Interviewer: What surface does the binder cover on this target, a 3'-5' exoribonuclease domain-containing protein from Betaproteobacteria?

Target: MSSIASTRYWFDTEFDERGPDIQLISIGIVAEDGRTYHAASADYDDSGANDWLRAHVLPPLATLERKSRARIRQEVLTFLDPAPSEIWAYFGEYDWIVLRQLIGHMLDWPAGWPLSHMNLEQLRLHLGGPALPPHCGTVHNALDDALWCREAWQHLTRRGTACS

Starting 91-residue minibinder: MTEAESRRLRFYLKLLLYYYKKEAGKEKYAAPEGSELPKQLETIIYILAQILQGVDKAPDSDLEAIYKEIEALRKRAQEAITAAEAEAARS

A model of the two together, with the target as the first chain:
Amino acid sequence: MSSIASTRYWFDTEFDERGPDIQLISIGIVAEDGRTYHAASADYDDSGANDWLRAHVLPPLATLERKSRARIRQEVLTFLDPAPSEIWAYFGEYDWIVLRQLIGHMLDWPAGWPLSHMNLEQLRLHLGGPALPPHCGTVHNALDDALWCREAWQHLTRRGTACS
Amino acid sequence: MTEAESRRLRFYLKLLLYYYKKEAGKEKYAAPEGSELPKQLETIIYILAQILQGVDKAPDSDLEAIYKEIEALRKRAQEAITAAEAEAARS
């Protein structure tokens, strides 16, 4: 039996950033093997959502089952098997915080999982700022955004560039 | 304002800046073929990035003005997206 190879995941969150509180609205994850995960939070309070969220982020969620944060946490833990070696996001600084908060206390983070995310935009800029592929899904749908993130990663890494 | 309030406001401003840059970046790549939207959004993203680099260095007295500037850029981006969508729907 071969060793469990490290594998890559790409993810996106939509969140509401009213004041100092960051509230998860939805999460989308794509595994290197093609599996996908998509969930909307039942614990998100949309009563104060701004016009942007109401126009672009909330409507795609109407067809999704809303799940408690606890259920989403368990499903994400199950989904991230094989264990991630890299977890990628587009402009993922706060998406990473939201994911870490979803999993819970620092000791709940599985041993051996990455302690930092891989930032796709930083990779793009390091390579000289090449254009990314078109986003052909629904922008602000977290699963479609994660799928686009994987496609963009494949574009940046399959074309290979000299270190710039 | 207190030191704690200042730190919270700066965190909030940085969160808004990252979120709006991320969302505008995704919209840039979803723009209708041939539209001017990508260039418009590139300009907005550039300005947001410049503001982001300065948030921690700005004096407390500037933070409200910074917030207003961030929100003005968000509105400018929304207007550009809406205009591009309307133009695409007509063609």
């Amino acid at each position: 039996m071969s060793s469990i190879a490290s594998t890559r995941y790409w993810f996106d969150t939509e969140f509401d950033e009213r004041g100092p509180d960051i509230q998860l609205i939805s999460i989308g994850i794509v595994a290197e093997d093609g599996r996908t995960y998509h969930a909307a939070s039942a614990d998100y309070d949309d009563s104060g959502a701004n016009d942007w969220l109401r126009a672009h982020v909330l409507p795609p969620l109407a067809t999704l089952e809303r799940k408690s944060r606890a259920r989403i946490r368990q499903e994400v833990l199950t989904f991230l098997d094989p264990a991630p070696s890299e977890i990628w996001a587009y402009f993922g600084e706060y998406d990473w915080i939201v994911l870490r908060q979803l999993i819970g206390h620092m000791l709940d983070w599985p041993a051996g999982w990455p302690l930092s995310h891989m930032n796709l935009e930083q990779l793009r800029l390091h390579l000289g700022g090449p254009a990314l592929p078109p986003h052909c899904g629904t922008v602000h749908n977290a699963l479609d955004d994660a799928l686009w993130c994987r496609e963009a990663w494949q574009h940046l890494t399959r074309r290979g560039t000299a270190c710039s | 304002m207190t030191e704690a309030e200042s730190r919270r406001l700066r965190f909030y401003l940085k969160l808004l800046l990252y979120y709006y840059k991320k969302e505008a970046g995704k919209e840039k790549y979803a723009a209708p073929e041939g539209s001017e939207l990508p260039k418009q959004l590139e300009t907005i993203i550039y300005i947001l990035a410049q503001i982001l680099q300065g948030v921690d260095k700005a004096p407390d007295s500037d933070l409200e003005a910074i917030y207003k500037e961030i929100e003005a850029l968000r509105k400018r981006a929304q207007e550009a997206i809406t205009a591009a969508e309307a133009e695409a729907a007509r063609s």

Designer: Its first helix lies across the target's acidic cluster of Asp12, Glu14, Asp95 and Asp145, flanked by aromatics including Tyr90, Phe91, Tyr94 and Trp148. Its third helix reaches the target's Trp52. All structures and binding outcomes here are computed, not measured.

Interviewer: What about p.Lys26Arg/p.Tyr29Arg/p.Gln78Glu?

Designer: Lys26 forms salt bridges with the target's Asp12, Glu14 and Asp145, Tyr29 rests on its Leu132 and Trp148, and Gln78 meets its Trp52. The variant is predicted to be strongly deleterious, and no reliable pose emerges. Arginine may fit the acidic site poorly or be a weak substitute for tyrosine's ring.

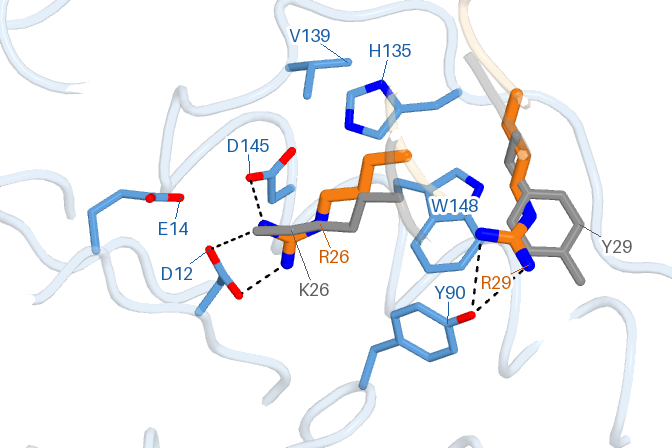
Mutations p.Lys26Arg/p.Tyr29Arg near target Asp12, Asp145 and Trp148, with old side chains gray, new ones orange and target residues blue. Throughout, dashed lines are the polar contacts of just the one model drawn; the text counts only contacts that most of the models share.

Interviewer: And p.Leu16Glu/p.Lys22Pro/p.Ala30Gly?

Designer: Leu16 touches the target's Glu17, Lys22 bridges its Asp12 and Asp95, and Ala30 grazes its His135 and Val139. This is expected to hurt badly. The placement becomes uncertain, plausibly because proline removes a positive charge and, like glycine, destabilizes helices.

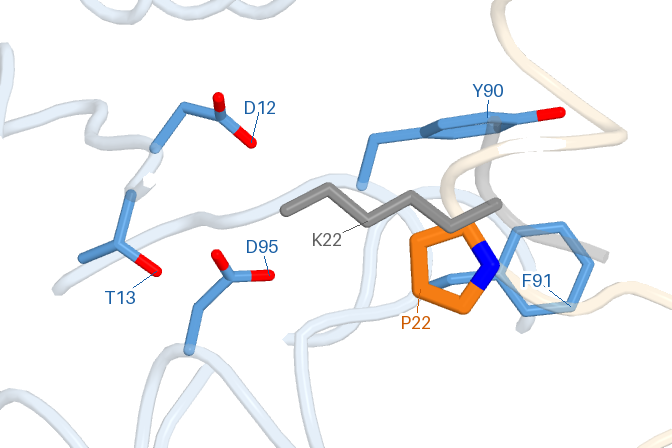
Mutation p.Lys22Pro beside target Asp12 and Asp95.

Interviewer: What happens with p.Lys22Ile/p.Tyr29Val/p.Ala30Leu?

Designer: Besides its salt bridges, Lys22 hydrogen-bonds to the target's Thr13 backbone. Tyr29 pairs backbone to backbone with target His135, which Ala30 skims. The combination is predicted to be highly deleterious, leaving no trustworthy complex. Isoleucine cannot compensate the acids, and valine probably covers less surface than tyrosine.

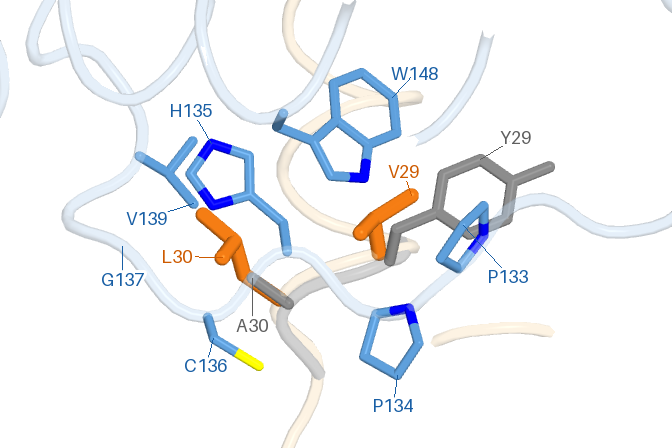
Mutations p.Tyr29Val/p.Ala30Leu, overlaid on the earlier pose, near target His135, Val139 and Trp148.

Interviewer: How does p.Leu15Lys/p.Tyr18Arg/p.Glu27Tyr fare?

Designer: Leu15 and Tyr18 both lie against the target's Tyr94, while Glu27 hydrogen-bonds to its His140. These mutations are expected to hurt greatly. No dependable pose remains, perhaps because two charges replace nonpolar packing.

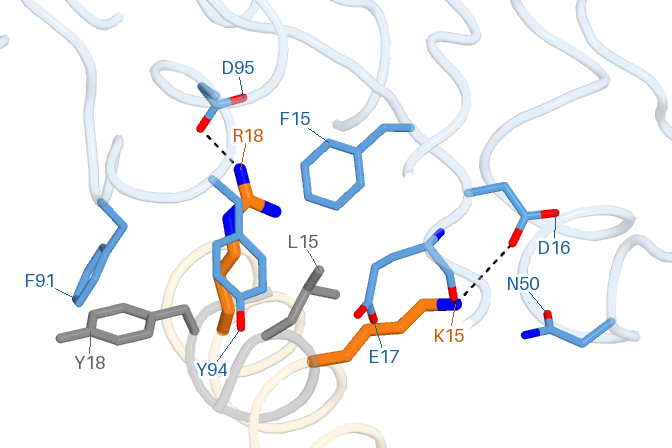
Mutations p.Leu15Lys/p.Tyr18Arg around target Glu17, Phe91 and Tyr94.

Interviewer: And p.Leu15Met/p.Ala30Tyr?

Designer: Leu15 nestles among the target's Glu17, Ile22 and Tyr94, and Ala30 sits at the interface's edge. The pair is predicted to be severely deleterious, without a clear docking position. Leucine's branched shape may matter, or tyrosine may crowd the target's loop.

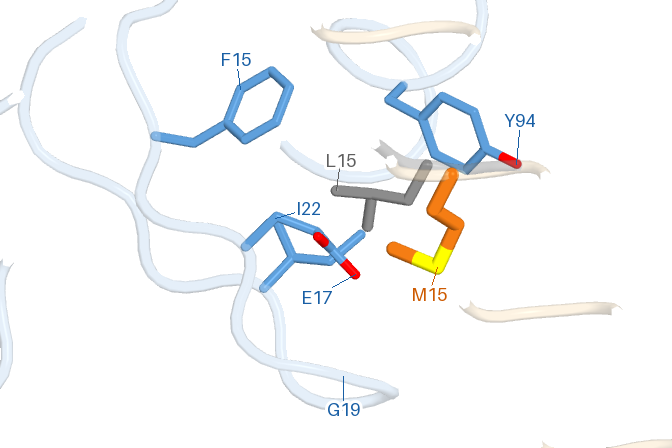
Mutation p.Leu15Met among target Glu17, Ile22 and Tyr94.

Interviewer: What of p.Leu16Lys/p.Lys22Arg?

Designer: Leu16 leans on the target's Glu17, and Lys22 reaches its Asp12 and Asp95. The change is predicted to be neutral, so the starting sequence remains the best design so far. Arg22 keeps both salt bridges and Lys16 adds one with Glu17, but binder Tyr19 loses its hydrogen bond to target Glu14. Gains and losses may cancel.

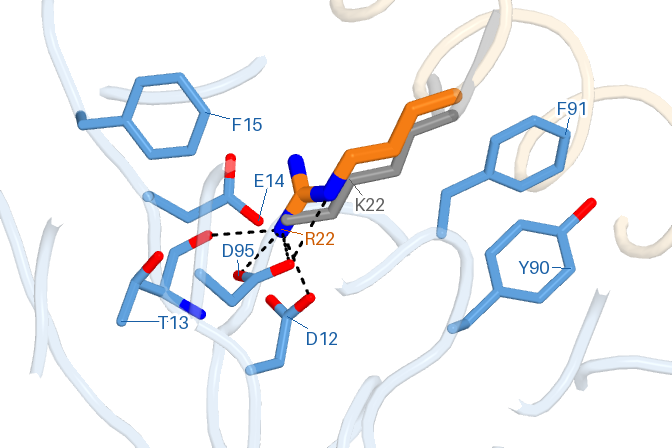
Mutation p.Lys22Arg with target Asp12, Thr13 and Asp95.

Interviewer: How about p.Tyr12Asp/p.Ala30Glu?

Designer: Tyr12 covers the target's loop from Glu17 to Gly19, while Ala30 makes only glancing contact. Together they are expected to hurt considerably. Both new acids hardly reach the target, the pose shifts, and binder Phe11 leaves target Tyr94. Repulsion from an acidic surface is a plausible cause.

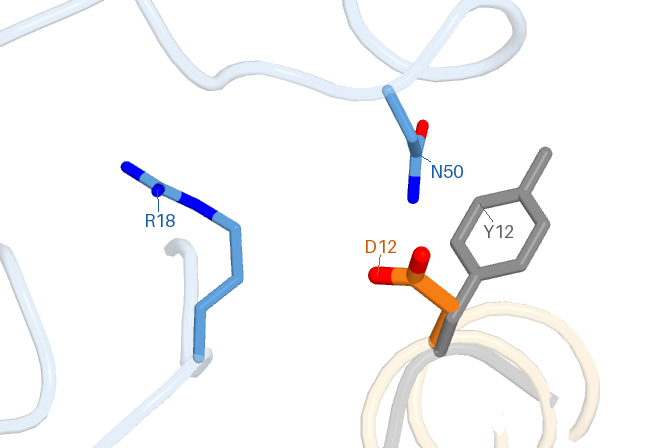
Mutation p.Tyr12Asp near target Arg18 and Asn50, with the old binder overlaid on the new pose.

Interviewer: And p.Gly25Val/p.Ala30Asn?

Designer: Gly25 brushes the target's Tyr90, and Ala30 its His135 and Val139. This variant is predicted to be deleterious. Val25 packs against Tyr90, and Asn30 hydrogen-bonds to the target backbone at His135 and Gly137. However, binder Lys22 loses its bond to target Thr13, and binder Lys26 leaves Tyr90. The added bulk may displace these lysines.

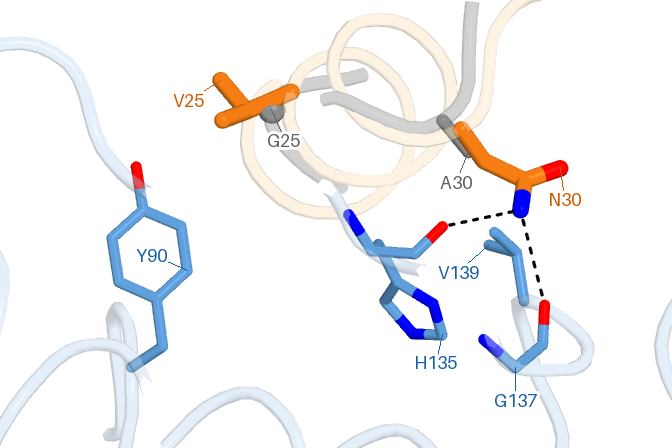
Mutations p.Gly25Val/p.Ala30Asn near target Tyr90, His135 and Gly137.

Interviewer: What does p.Lys22Leu/p.Gln78Glu do?

Designer: Lys22 sits in the acidic cluster, and Gln78 lies against the target's Trp52. The expectation is that this hurts a great deal. No convincing pose appears. Leucine's inability to form salt bridges is the likelier cause, though Glu78 may contribute.

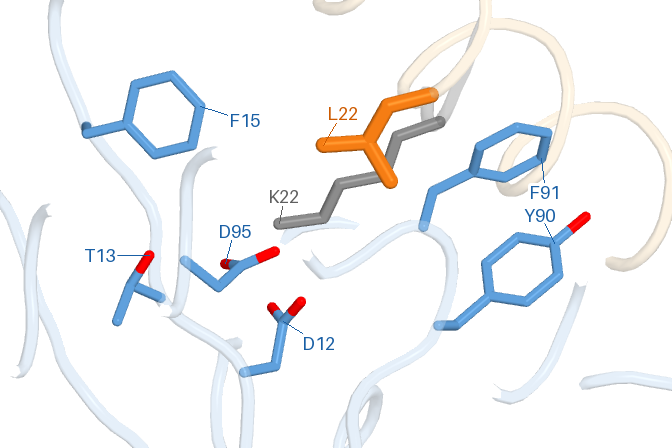
Mutation p.Lys22Leu facing target Asp12, Phe91 and Asp95.

Interviewer: And p.Tyr12His/p.Lys21Met?

Designer: Tyr12 rests on the target's Glu17 loop, and Lys21 on its Phe91. The pair is predicted to be beneficial and becomes the best design so far. His12 hydrogen-bonds to Glu17, Met21 retains the Phe91 contact, and binder Phe11 reaches target Ile97. A polar partner for the acid and an uncharged one for the ring both make sense, but their contributions are not separated.

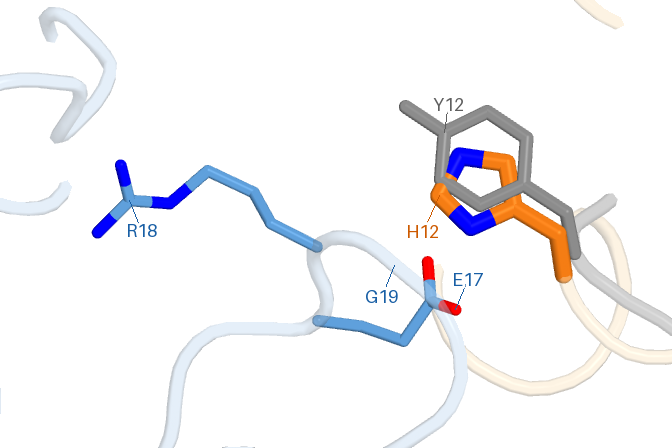
Mutation p.Tyr12His beside target Glu17, Arg18 and Gly19.

Interviewer: Building on that, what about p.Met21Trp/p.Lys22Tyr/p.Glu23Ile?

Designer: Met21 meets the target's Phe91, Lys22 holds its two aspartates, and Glu23 hydrogen-bonds to its His140. A large deleterious effect is predicted, with no settled pose. Bulky rings may not fit, and the charge at binder position 22 disappears.

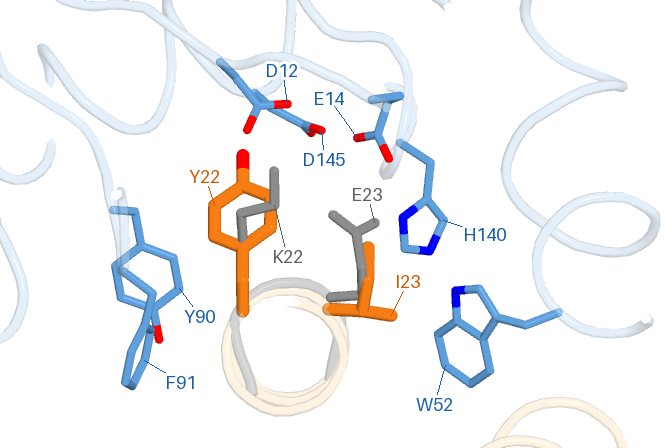
Mutations p.Lys22Tyr/p.Glu23Ile, overlaid on the earlier pose, near target Asp12, Glu14 and His140.

Interviewer: And p.Glu23Leu/p.Glu27Gln?

Designer: Both glutamates hydrogen-bond to the target's His140, although Glu23 lies close to the like-charged target Glu14. Replacing them is expected to hurt. Leu23 packs against target Trp52 and His140, while Gln27 touches only Val139. Losing both hydrogen bonds apparently outweighs relieving the repulsion.

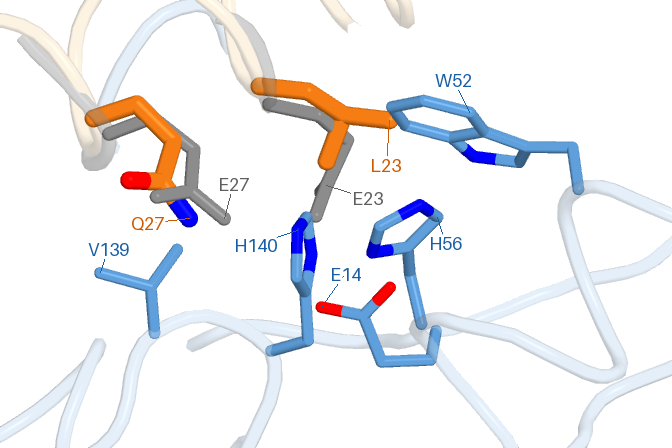
Mutations p.Glu23Leu/p.Glu27Gln near target Trp52, Val139 and His140.

Interviewer: What about p.Tyr19Ile/p.Glu27Lys/p.Ala30Gly?

Designer: Tyr19 hydrogen-bonds to the target's Glu14 and packs against its Phe15 and Leu53. Glu27 engages target His140, and Ala30 is peripheral. The variant is predicted to be markedly deleterious. Ile19 still meets Phe15 but has no hydroxyl for Glu14, and Lys27 leaves His140. Those lost polar contacts probably matter.

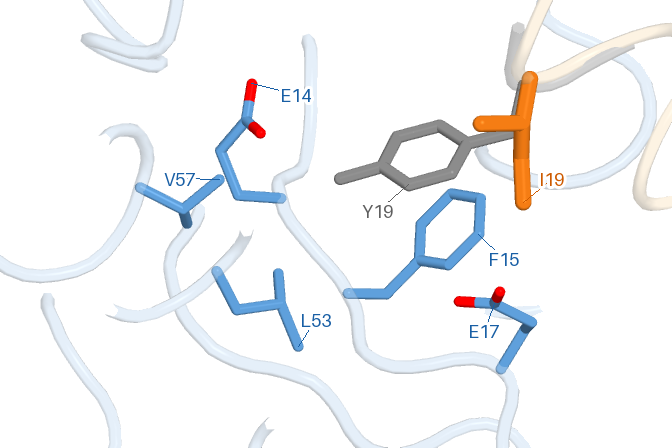
Mutation p.Tyr19Ile near target Glu14, Phe15 and Leu53.

Interviewer: And p.Lys22Gln/p.Tyr29Arg/p.Ala30Trp?

Designer: Lys22 pairs with the target's aspartates, Tyr29 lies on its Leu132 and Trp148, and Ala30 skims its Val139. This is expected to hurt substantially, and the pose is unresolved. Glutamine is polar but uncharged, which may be insufficient, though either other mutation could be responsible.

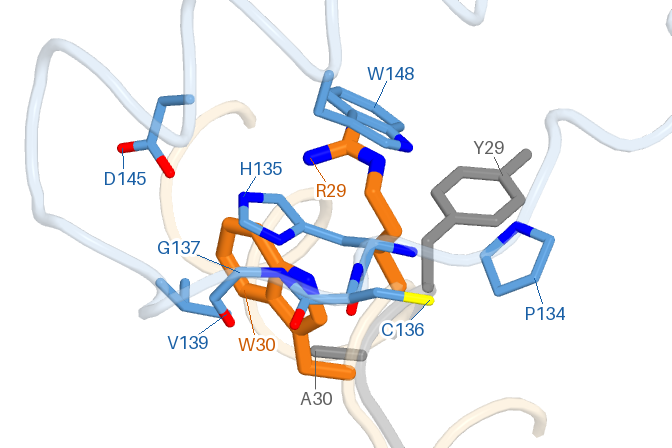
Mutations p.Tyr29Arg/p.Ala30Trp, overlaid on the earlier pose, near target His135, Val139 and Trp148.

Interviewer: How does p.Glu23Asp/p.Thr43Gly/p.Glu69Arg fare?

Designer: Glu23 contacts the target's Trp52 and His140, close to its Glu14. Thr43 and Glu69, in the binder's second and third helices, make no lasting target contact. The variant is predicted to be beneficial and is carried forward. The shorter Asp23 keeps the His140 hydrogen bond without crowding Glu14, although binder Glu27 loses its own bond to His140. Reduced repulsion could explain the gain. Gly43 and Arg69 stay off the interface, so contacts cannot reveal their role.

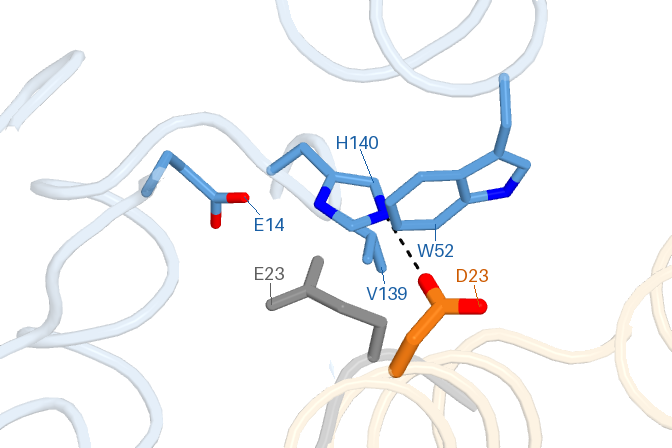
Mutation p.Glu23Asp near target Glu14, Trp52 and His140.

Interviewer: Which design is best overall?

Designer: The one carrying p.Tyr12His/p.Lys21Met/p.Glu23Asp/p.Thr43Gly/p.Glu69Arg, predicted to be strongly beneficial relative to the start, with a confidently modelled interface.

Final sequence: MTEAESRRLRFHLKLLLYYYMKDAGKEKYAAPEGSELPKQLEGIIYILAQILQGVDKAPDSDLEAIYKRIEALRKRAQEAITAAEAEAARS

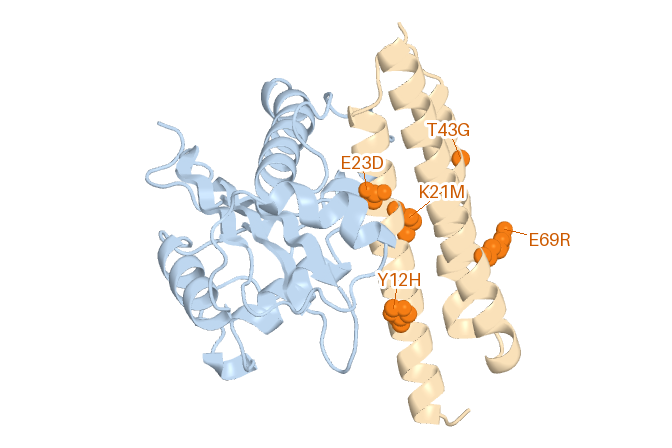
The final complex, with the target pale blue, the binder pale orange and side chains differing from the start as orange spheres.

Interviewer: So what does this target want from a binder?

Designer: The predictions favor positive charges reaching from the first helix into the acidic cluster: binder Lys26, and lysine or possibly arginine at position 22. Around them, they favor binder Phe11, Leu15 and Tyr18 against target Tyr94, Met21 against target Phe91, and Tyr29 against target Leu132 and Trp148. They also favor hydrogen bonds from binder His12, Tyr19 and Asp23 to target Glu17, Glu14 and His140, respectively.

They disfavor an uncharged binder residue at 22, charges replacing the packing at 15, 18 or 29, an acid at 12, added bulk at 25 or 30, and losing both hydrogen bonds to target His140. Because the mutations come in groups, each single-position preference remains an inference.